Mutating an antibody Fv against a DUF6916 domain-containing protein

The target is a DUF6916 domain-containing protein from Paenibacillus.

Target sequence: MTEVQAYKNAVNGKFQVLGVEPLLELELVNVEDRGVSGGYESFTLVFRGPQTPFIPQQTIVLRHADLEDEAMLVVPIGQDASGYKYEAVFNRLAQL

Starting Fv, numbered sequentially along each chain (H: marks heavy, L: light, and unprefixed residues are the target's): VH: QVHLQQSGAELMKPGASVKISCKATGYSITDAPMEWVKQRPGHGLEWLGEINAYLDITHYNEKFKGKATFTTDTSSNTAYMQLSSLTSEDSAVYYCSRNSFIGPLPYWGQGTSVTVSS VL: DIVMTQATPSIPVTPGESVSISCRSNKSLLDDDGDTNLYWFLQRPGQSPRLLIFRVSNRLSGVPDRFSGSGSGTAFTLRISRVEAADVGIYFCLQRDGVLLTFGAGTKLELK

In silico complex, binder last:
């Protein structure tokens, strides 16, 4: 289980979407860390993807060179000149 | 399996409006943006714009703003394009086309011919 | 604005010959992600365009290996070796810049 600090250290890093041809990468552009409350850790990862393809809401597995592979539910939240924006929300028990 | 079926040919008078349909099968139109393309003889292919039905975001080529209007009906899995204030310059074949992971425009409808005559 | 130029409007060929079709842009097509968003299409008479090559050099499944794309920056080439009668039609290049798509004017391949 990847700690939120590891994601913070990976901001501006490229994450490969596994199981997709041709190669598709998302850039982690922000980590919105809401900390721990009631024993639950809450944070949001914001990714940027290219203009093609659009990724509809779904669970994907993301790989970064310095992190373990992680399955995430990604949700499209917008589009601008650089591509699409996606978020993945984590709400999990705060212990290892 | 992905298939885009467009409505039939249209013969129109100047000044009228026309609405072209593009019915998708094999995927949900909320899963990928739909592109619209115009082809006149001697003028090649022109991109009119795109609509993302999931995000409800529409982009128009500036040249065609006010001329073309894109809509979708997700319950019928159909995209629409309306052309307003028709002139002879609007006489063309119009295509809908779906994006994919490999790039824009890998899947095309069969085309809809619009003829504007006086 | 990006302008895509296919300088040769028509190329007559004899079956079995090899041909190259050029496409040039007025600015580099390399994007911030390191991709070059240049695509090639064929439109046979009476048909919709169909994708042949994506991102400069990648053949779509089912496209024969006698079709090859190459180039970088502002200059791109589609090469067709051993041309067949079924290869006649109009070849278009396409680029993507942000959300904007721009086609070249096309190059018609026709039998002598």
């Amino acid at each position: 289980m990847t700690e939120v600090q590891a994601y913070k250290n990976a901001v501006n890093g490229k994450f490969q979407v596994l199981g997709v041809e041709p190669l598709l990468e998302l850039e982690l552009v922000n980590v919105e860390d809401r900390g721990v409350s009631g024993g639950y850790e809450s944070f949001t990862l914001v990714f940027r993807g290219p203009q093609t393809p659009f990724i509809p809401q779904q669970t994907i597995v993301l790989r970064h060179a310095d992190l373990e592979d992680e399955a995430m539910l990604v949700v499209p939240i917008g589009q601008d000149a650089s591509g699409y924006k996606y978020e993945a929300v984590f709400n999990r028990l705060a212990q290892l | 399996q992905v298939h885009l079926q467009q409505s039939g040919a249209e013969l129109m008078k100047p000044g009228a409006s026309v609405k072209i349909s593009c019915k998708a099968t094999g995927y949900s139109i909320t899963d990928a943006p739909m592109e619209w393309v115009k082809q006149r003889p001697g003028h090649g292919l022109e991109w009119l714009g795109e609509i993302n039905a999931y995000l409800d975001i529409t982009h128009y080529n500036e040249k065609f703003k006010g001329k073309a209007t894109f809509t979708t009906d997700t319950s019928s899995n159909t995209a629409y394009m309306q052309l307003s204030s028709l002139t002879s310059e609007d006489s063309a074949v119009y295509y809908c086309s779906r994006n994919s992971f490999i790039g824009p425009l890998p899947y095309w409808g069969q085309g809809t011919s619009v003829t504007v005559s006086s | 604005d990006i302008v895509m130029t296919q300088a040769t409007p028509s190329i007559p060929v004899t079956p079995g010959e090899s041909v190259s079709i050029s496409c040039r842009s007025n600015k580099s097509l390399l994007d911030d992600d390191g991709d070059t968003n240049l695509y090639w299409f064929l439109q046979r008479p009476g048909q919709s365009p169909r994708l042949l090559i994506f991102r400069v050099s990648n053949r779509l499944s089912g496209v024969p290996d006698r079709f090859s794309g190459s180039g970088s920056g502002t200059a791109f080439t589609l090469r067709i070796s051993r041309v067949e009668a079924a290869d006649v039609g109009i070849y278009f290049c396409l680029q993507r810049d942000g959300v904007l798509l721009t086609f070249g004017a096309g190059t018609k391949l026709e039998l002598k």

All structures and outcomes here are model predictions, untested by experiment.

1. We mutate E to G at position H:50, F to V at H:101 and R to N at L:96. For this variant, predicted affinity holds steady. In CDR-H3, the smaller valine keeps phenylalanine's contact with target P53 but gives up V20. H:G50 loses faint contacts with Q79 and Y84, while L:N96 preserves the hydrogen bond to T52. Elsewhere, H:N52 gains a hydrogen bond to Y84 and L:D33 loses its salt bridge to R48. Gains and losses may cancel, and the starting design remains the baseline.

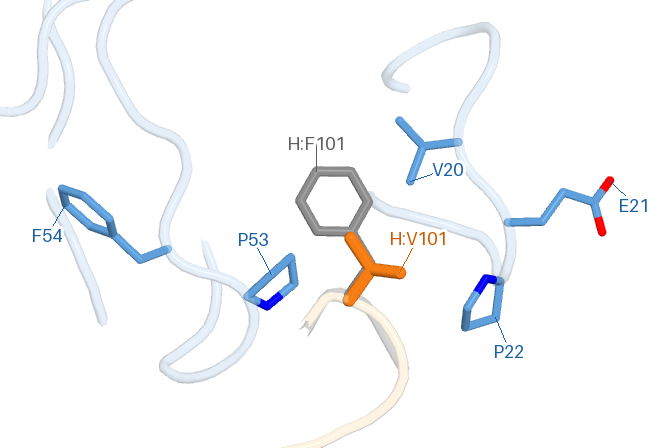
F to V at H:101, with the old side chain gray, the new one orange, and target V20, E21, P22, P53 and F54 blue. Here and below, any dashes link polar atoms that lie close in one sampled model; the text counts only contacts that most of the models share.

2. The mutation is N to Y at position H:52, in CDR-H2. Its predicted effect is a severe impairment. The asparagine rests against target F54, whereas the tyrosine variant cannot be placed reliably on the target. Pairing two aromatic rings can be favorable, but this spot probably lacks room for a second ring. The baseline stays.

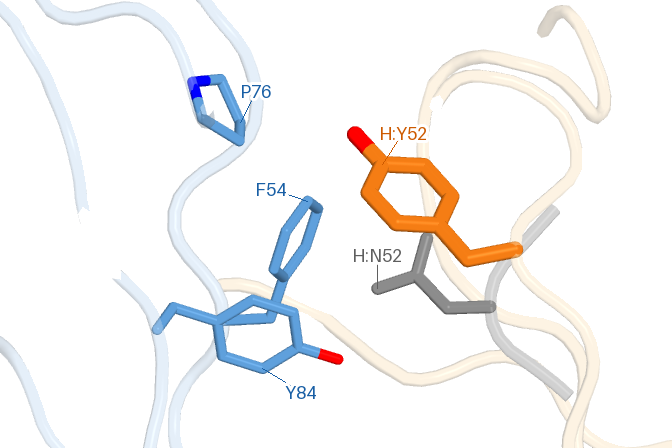
N to Y at H:52, near target F54, P76 and Y84.

3. We combine N to F at position H:52, Y to W at H:54 and S to W at H:100. We'd expect binding to be far weaker than the baseline's, and we discard the variant. No dependable binding mode emerges. H:Y54 ordinarily lies against target F54 and P76 and hydrogen-bonds to Q57, while H:S100 only grazes T52 and P53. All three replacements add bulk, and given round 2, the ring at H:52 could be enough to explain the loss.

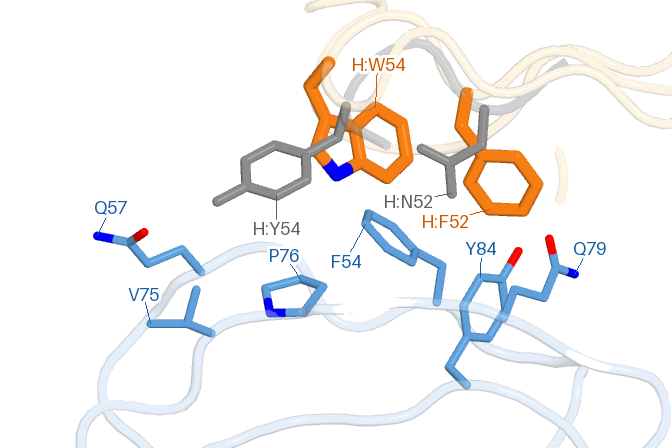
Y to W at H:54 and N to F at H:52, overlaid on the baseline pose near target F54, Q57, P76 and Y84.

4. This round changes L to Y at position H:55, H to S at H:59 and R to H at L:96. The result is probably a much worse binder, so the baseline stands. The model finds no convincing arrangement for the complex. H:L55 normally nestles among target F54, P76, I77, G78 and Y84, a largely nonpolar patch that suits leucine. H:H59 and L:R96 supply hydrogen bonds to Q79 and T52, respectively. With all three changed, we cannot single out a cause.

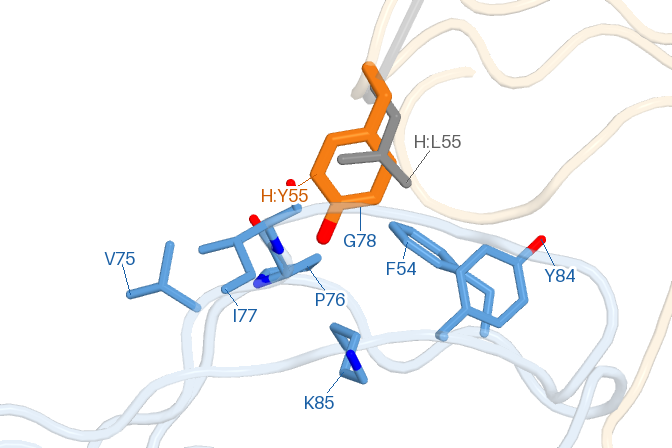
L to Y at H:55, overlaid on the baseline pose near target F54, P76, I77, G78 and Y84.

5. We pair L to Y at position H:55 with H to Q at H:59 and D to F at L:33. Predicted affinity declines sharply, and nothing is kept. The pose is again uncertain. Besides altering the leucine and the histidine that bonds to Q79, this variant removes the CDR-L1 carboxylate that forms salt bridges with target K14 and R48. Phenylalanine cannot supply that charge.

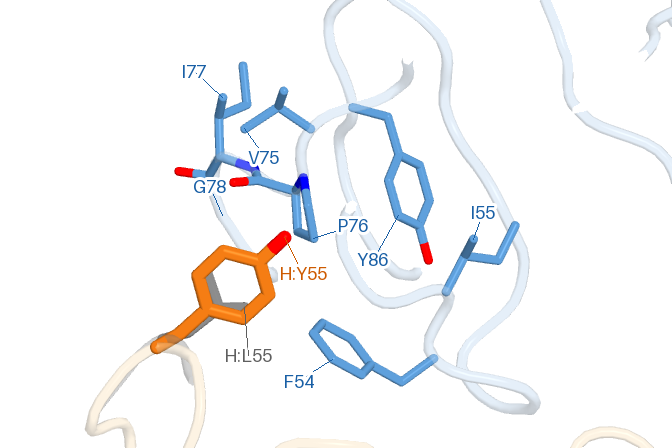
L to Y at H:55, superimposed on the baseline pose beside target F54, V75, P76 and I77.

6. The mutations are L to F at position H:55, F to Y at H:101 and G to Y at H:103. They probably impair binding severely, leaving the baseline unchanged. No trustworthy pose results. H:Y101 adds a hydroxyl to a ring that meets nonpolar V20 and P53, and H:Y103 replaces a glycine that just brushes T52. Rounds 4 to 6 share a ring at H:55, which suggests crowding there, although none tests it alone.

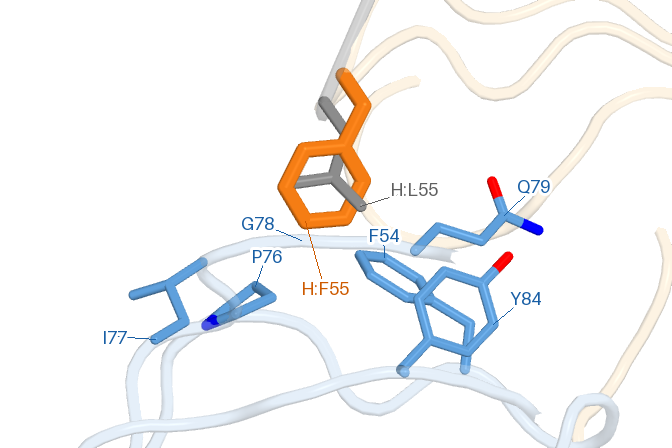
L to F at H:55, near target F54, P76, I77, G78 and Y84.

7. We change N to Q at position H:99, in CDR-H3. We'd expect binding to be stronger than the baseline's. The asparagine makes no lasting contact, while glutamine hydrogen-bonds to the backbone of target F54. One extra methylene apparently brings the same amide group within reach. This variant becomes the baseline.

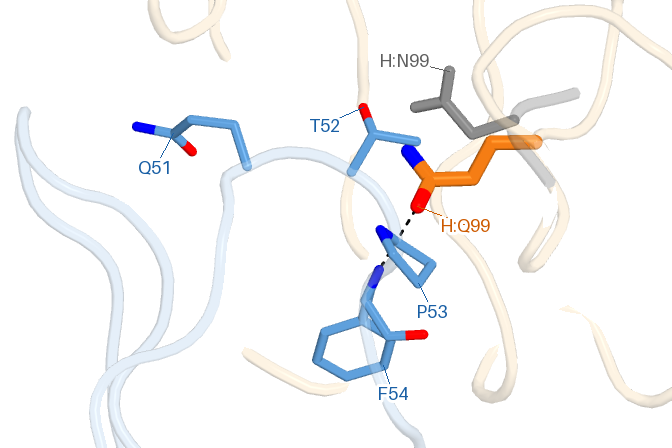
N to Q at H:99, beside target Q51, T52, P53 and F54.

8. We mutate F to A at position L:54 and V to I at L:99. This is probably a better binder, and both mutations carry forward. Alanine gives up the framework phenylalanine's contact with target P22, and isoleucine, like valine, only skims Q51 and Q79. These contacts do not explain the gain.

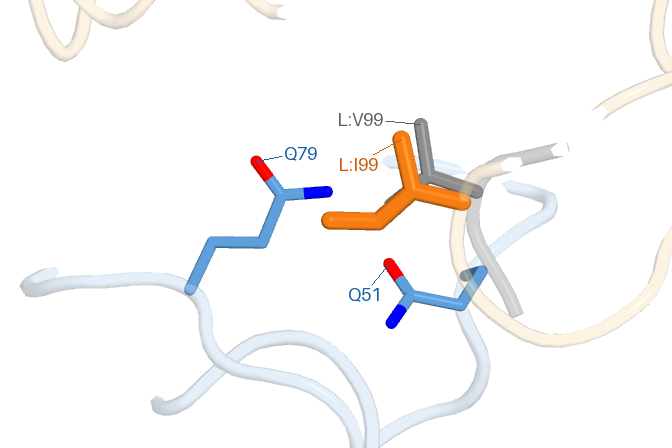
V to I at L:99, near target Q51 and Q79.

9. The mutations are D to E at position H:31 and N to E at L:37. Predicted affinity stays about level. In CDR-L1, L:E37 hydrogen-bonds to target T52, where asparagine had no steady contact, and L:R55 shifts its backbone hydrogen bond from L23 to T52. In CDR-H1, however, H:E31 only brushes F54 and P56, whereas aspartate sat firmly against P56. Looser packing may offset the new bond. We keep the round 8 baseline.

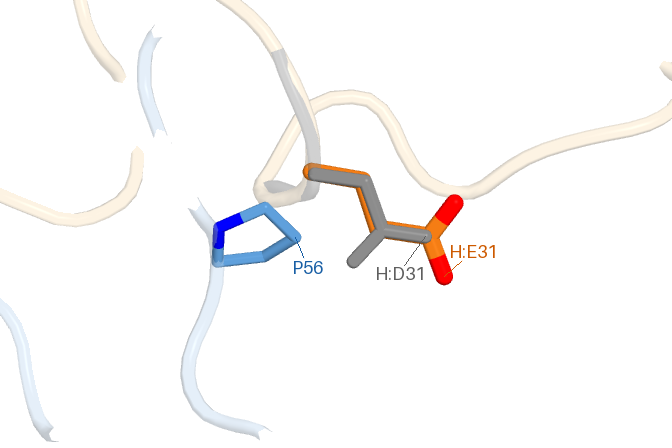
D to E at H:31, next to target P56.

10. We try P to V at position H:33 and G to F at L:98. The pair probably impairs binding and is dropped. Valine meets target F54 as proline does, and L:F98 packs against A81, which glycine hardly reached. The contacts therefore don't account for the loss. Proline and glycine both have unusual backbone preferences, so replacing either might disturb a loop.

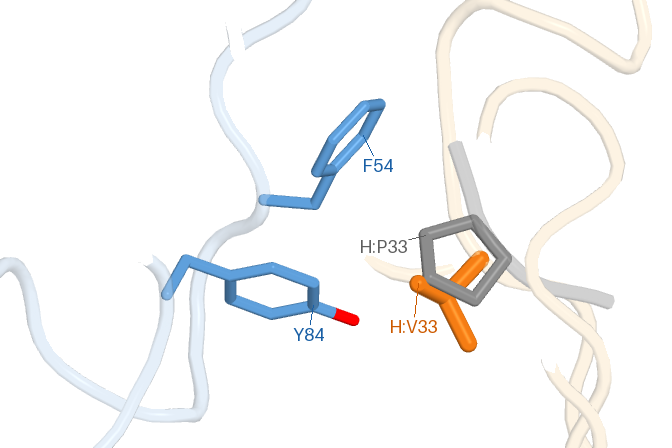
P to V at H:33, near target F54 and Y84.

11. We combine D to E at position H:31, L to M at H:105 and N to E at L:37. We'd expect tighter binding than the baseline's, and all three are adopted. L:E37 again bonds to target T52, and L:R55 leaves P22 and L23 for the T52 backbone. This time H:E31 retains the packing against P56. The only sequence difference from round 9 is H:M105, which, like the leucine, makes no steady target contact. Its benefit is presumably indirect, perhaps through the seating of CDR-H3.

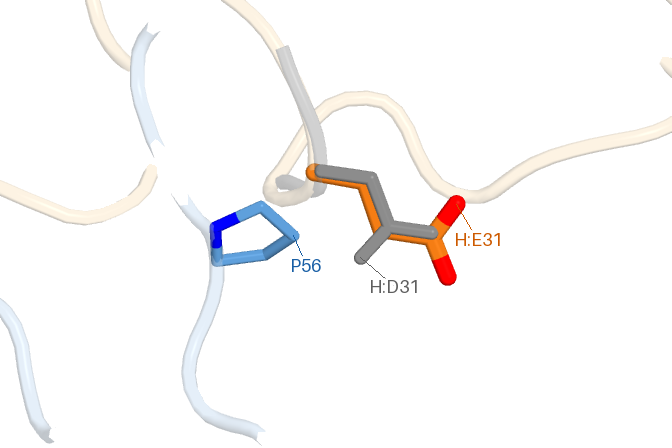
D to E at H:31, shown with target P56.

12. We mutate S to T at position H:100 and A to F at L:54. This is probably a worse binder, so the baseline holds. Threonine grazes target T52 and P53 just as serine does, and the restored phenylalanine makes only glancing contact with P22. Neither adds much to the interface, and the contacts leave the decline unexplained.

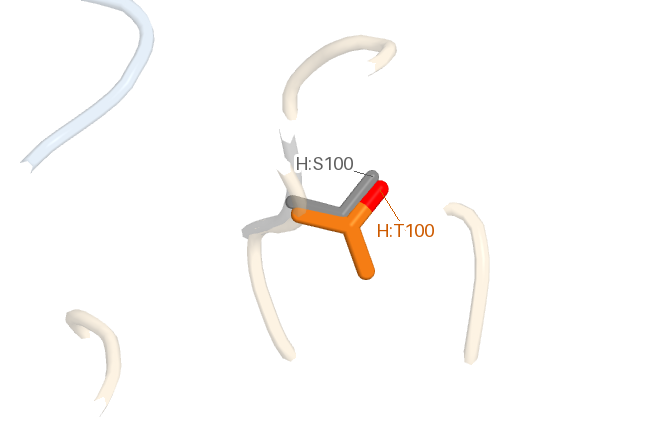
S to T at H:100, with no target residue close enough to be drawn.

13. This round changes E to P at position H:50, Y to S at H:54 and I to V at L:99. Predicted affinity falls steeply, and we reject the variant. Its placement on the target is unreliable. Serine lacks the ring that covers F54 and P76 and is probably too short to bond to Q57. H:E50 and L:I99 touch the target only lightly, but proline could distort the backbone at H:50, so the cause remains open.

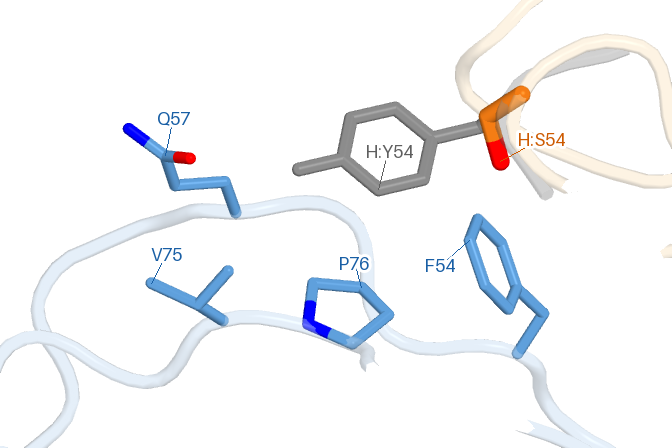
Y to S at H:54, overlaid on the baseline pose near target F54, Q57, V75 and P76.

14. The mutation is I to R at position H:57, in CDR-H2. We predict a severe impairment and keep the baseline. Isoleucine makes only slight contact with target Q79, yet the arginine variant has no credible pose. A long, charged side chain may fit poorly here, or isoleucine may support the loop that presents H:Y54 and H:L55.

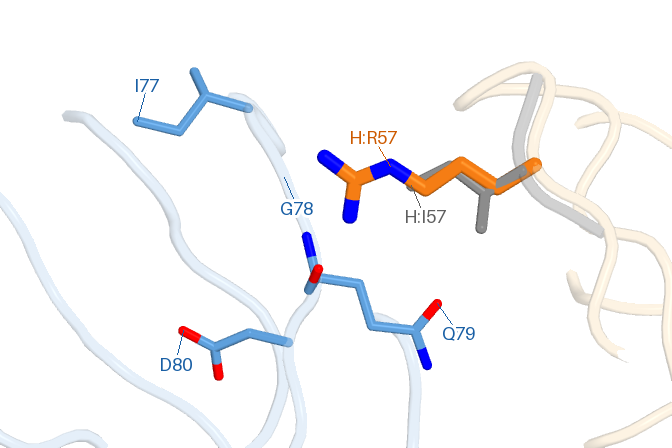
I to R at H:57, overlaid on the baseline pose near target I77, G78, Q79 and D80.

15. We mutate P to A at position H:106, A to F at L:54 and L to V at L:60. We'd expect binding to be stronger than the baseline's, and all three are kept. L:F54 now packs against target P22, while H:106 and L:60 have no steady contact before or after. Elsewhere, H:Q99 shifts its packing from T52 to F54, H:P104 settles onto T52, and L:I99 meets D80. The interface seems to adjust as a whole, and no single mutation can take the credit.

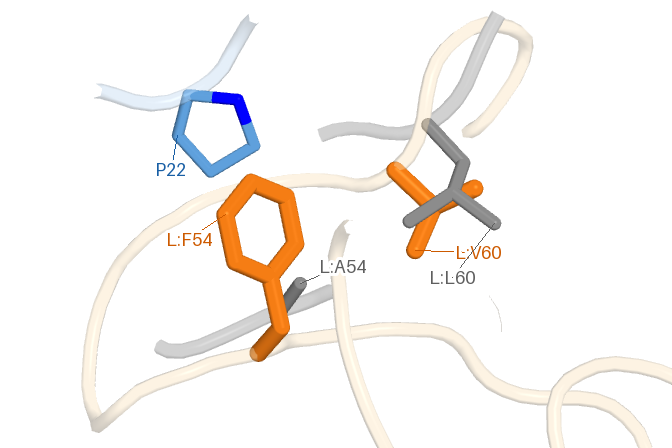
A to F at L:54 and L to V at L:60, with target P22.

The round 15 design is the best overall, with a confidently modelled interface and predicted binding far stronger than at the start. It carries H:E31, H:Q99, H:M105, H:A106, L:E37, L:V60 and L:I99, with L:54 back to its original phenylalanine.

Final design: VH: QVHLQQSGAELMKPGASVKISCKATGYSITEAPMEWVKQRPGHGLEWLGEINAYLDITHYNEKFKGKATFTTDTSSNTAYMQLSSLTSEDSAVYYCSRQSFIGPMAYWGQGTSVTVSS VL: DIVMTQATPSIPVTPGESVSISCRSNKSLLDDDGDTELYWFLQRPGQSPRLLIFRVSNRVSGVPDRFSGSGSGTAFTLRISRVEAADVGIYFCLQRDGILLTFGAGTKLELK

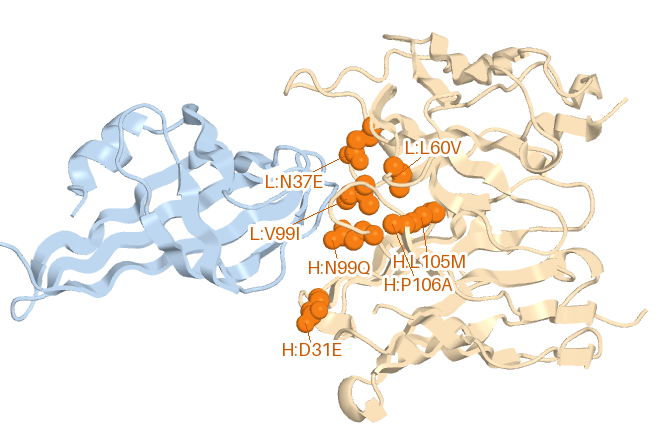
The final complex, with the target pale blue, the binder pale orange, and side chains that differ from the start as orange spheres.

The predictions favor a close fit around target F54 and P76: proline at H:33, a compact asparagine at H:52, tyrosine at H:54 to pack and bond to Q57, and leucine at H:55. Along target Q51 to F54, they favor polar side chains long enough to hydrogen-bond, most clearly H:Q99, accompanied by L:E37, L:R55 and L:R96. The best design also offers H:E50 and H:H59 to Q79, an acidic L:D33 to K14 and R48, and nonpolar H:F101 and H:I102 to the V20 to L24 stretch. Phenylalanine at L:54 appears useful only in some settings, and methionine at H:105 seems to help indirectly.

The predictions argue most directly against tyrosine at H:52 and arginine at H:57. Rings at H:55 and replacements for H:Y54 also look risky, though they appear only alongside other mutations. Overall, the models favor preserving CDR-H2 and making modest changes in CDR-H3 and the light chain.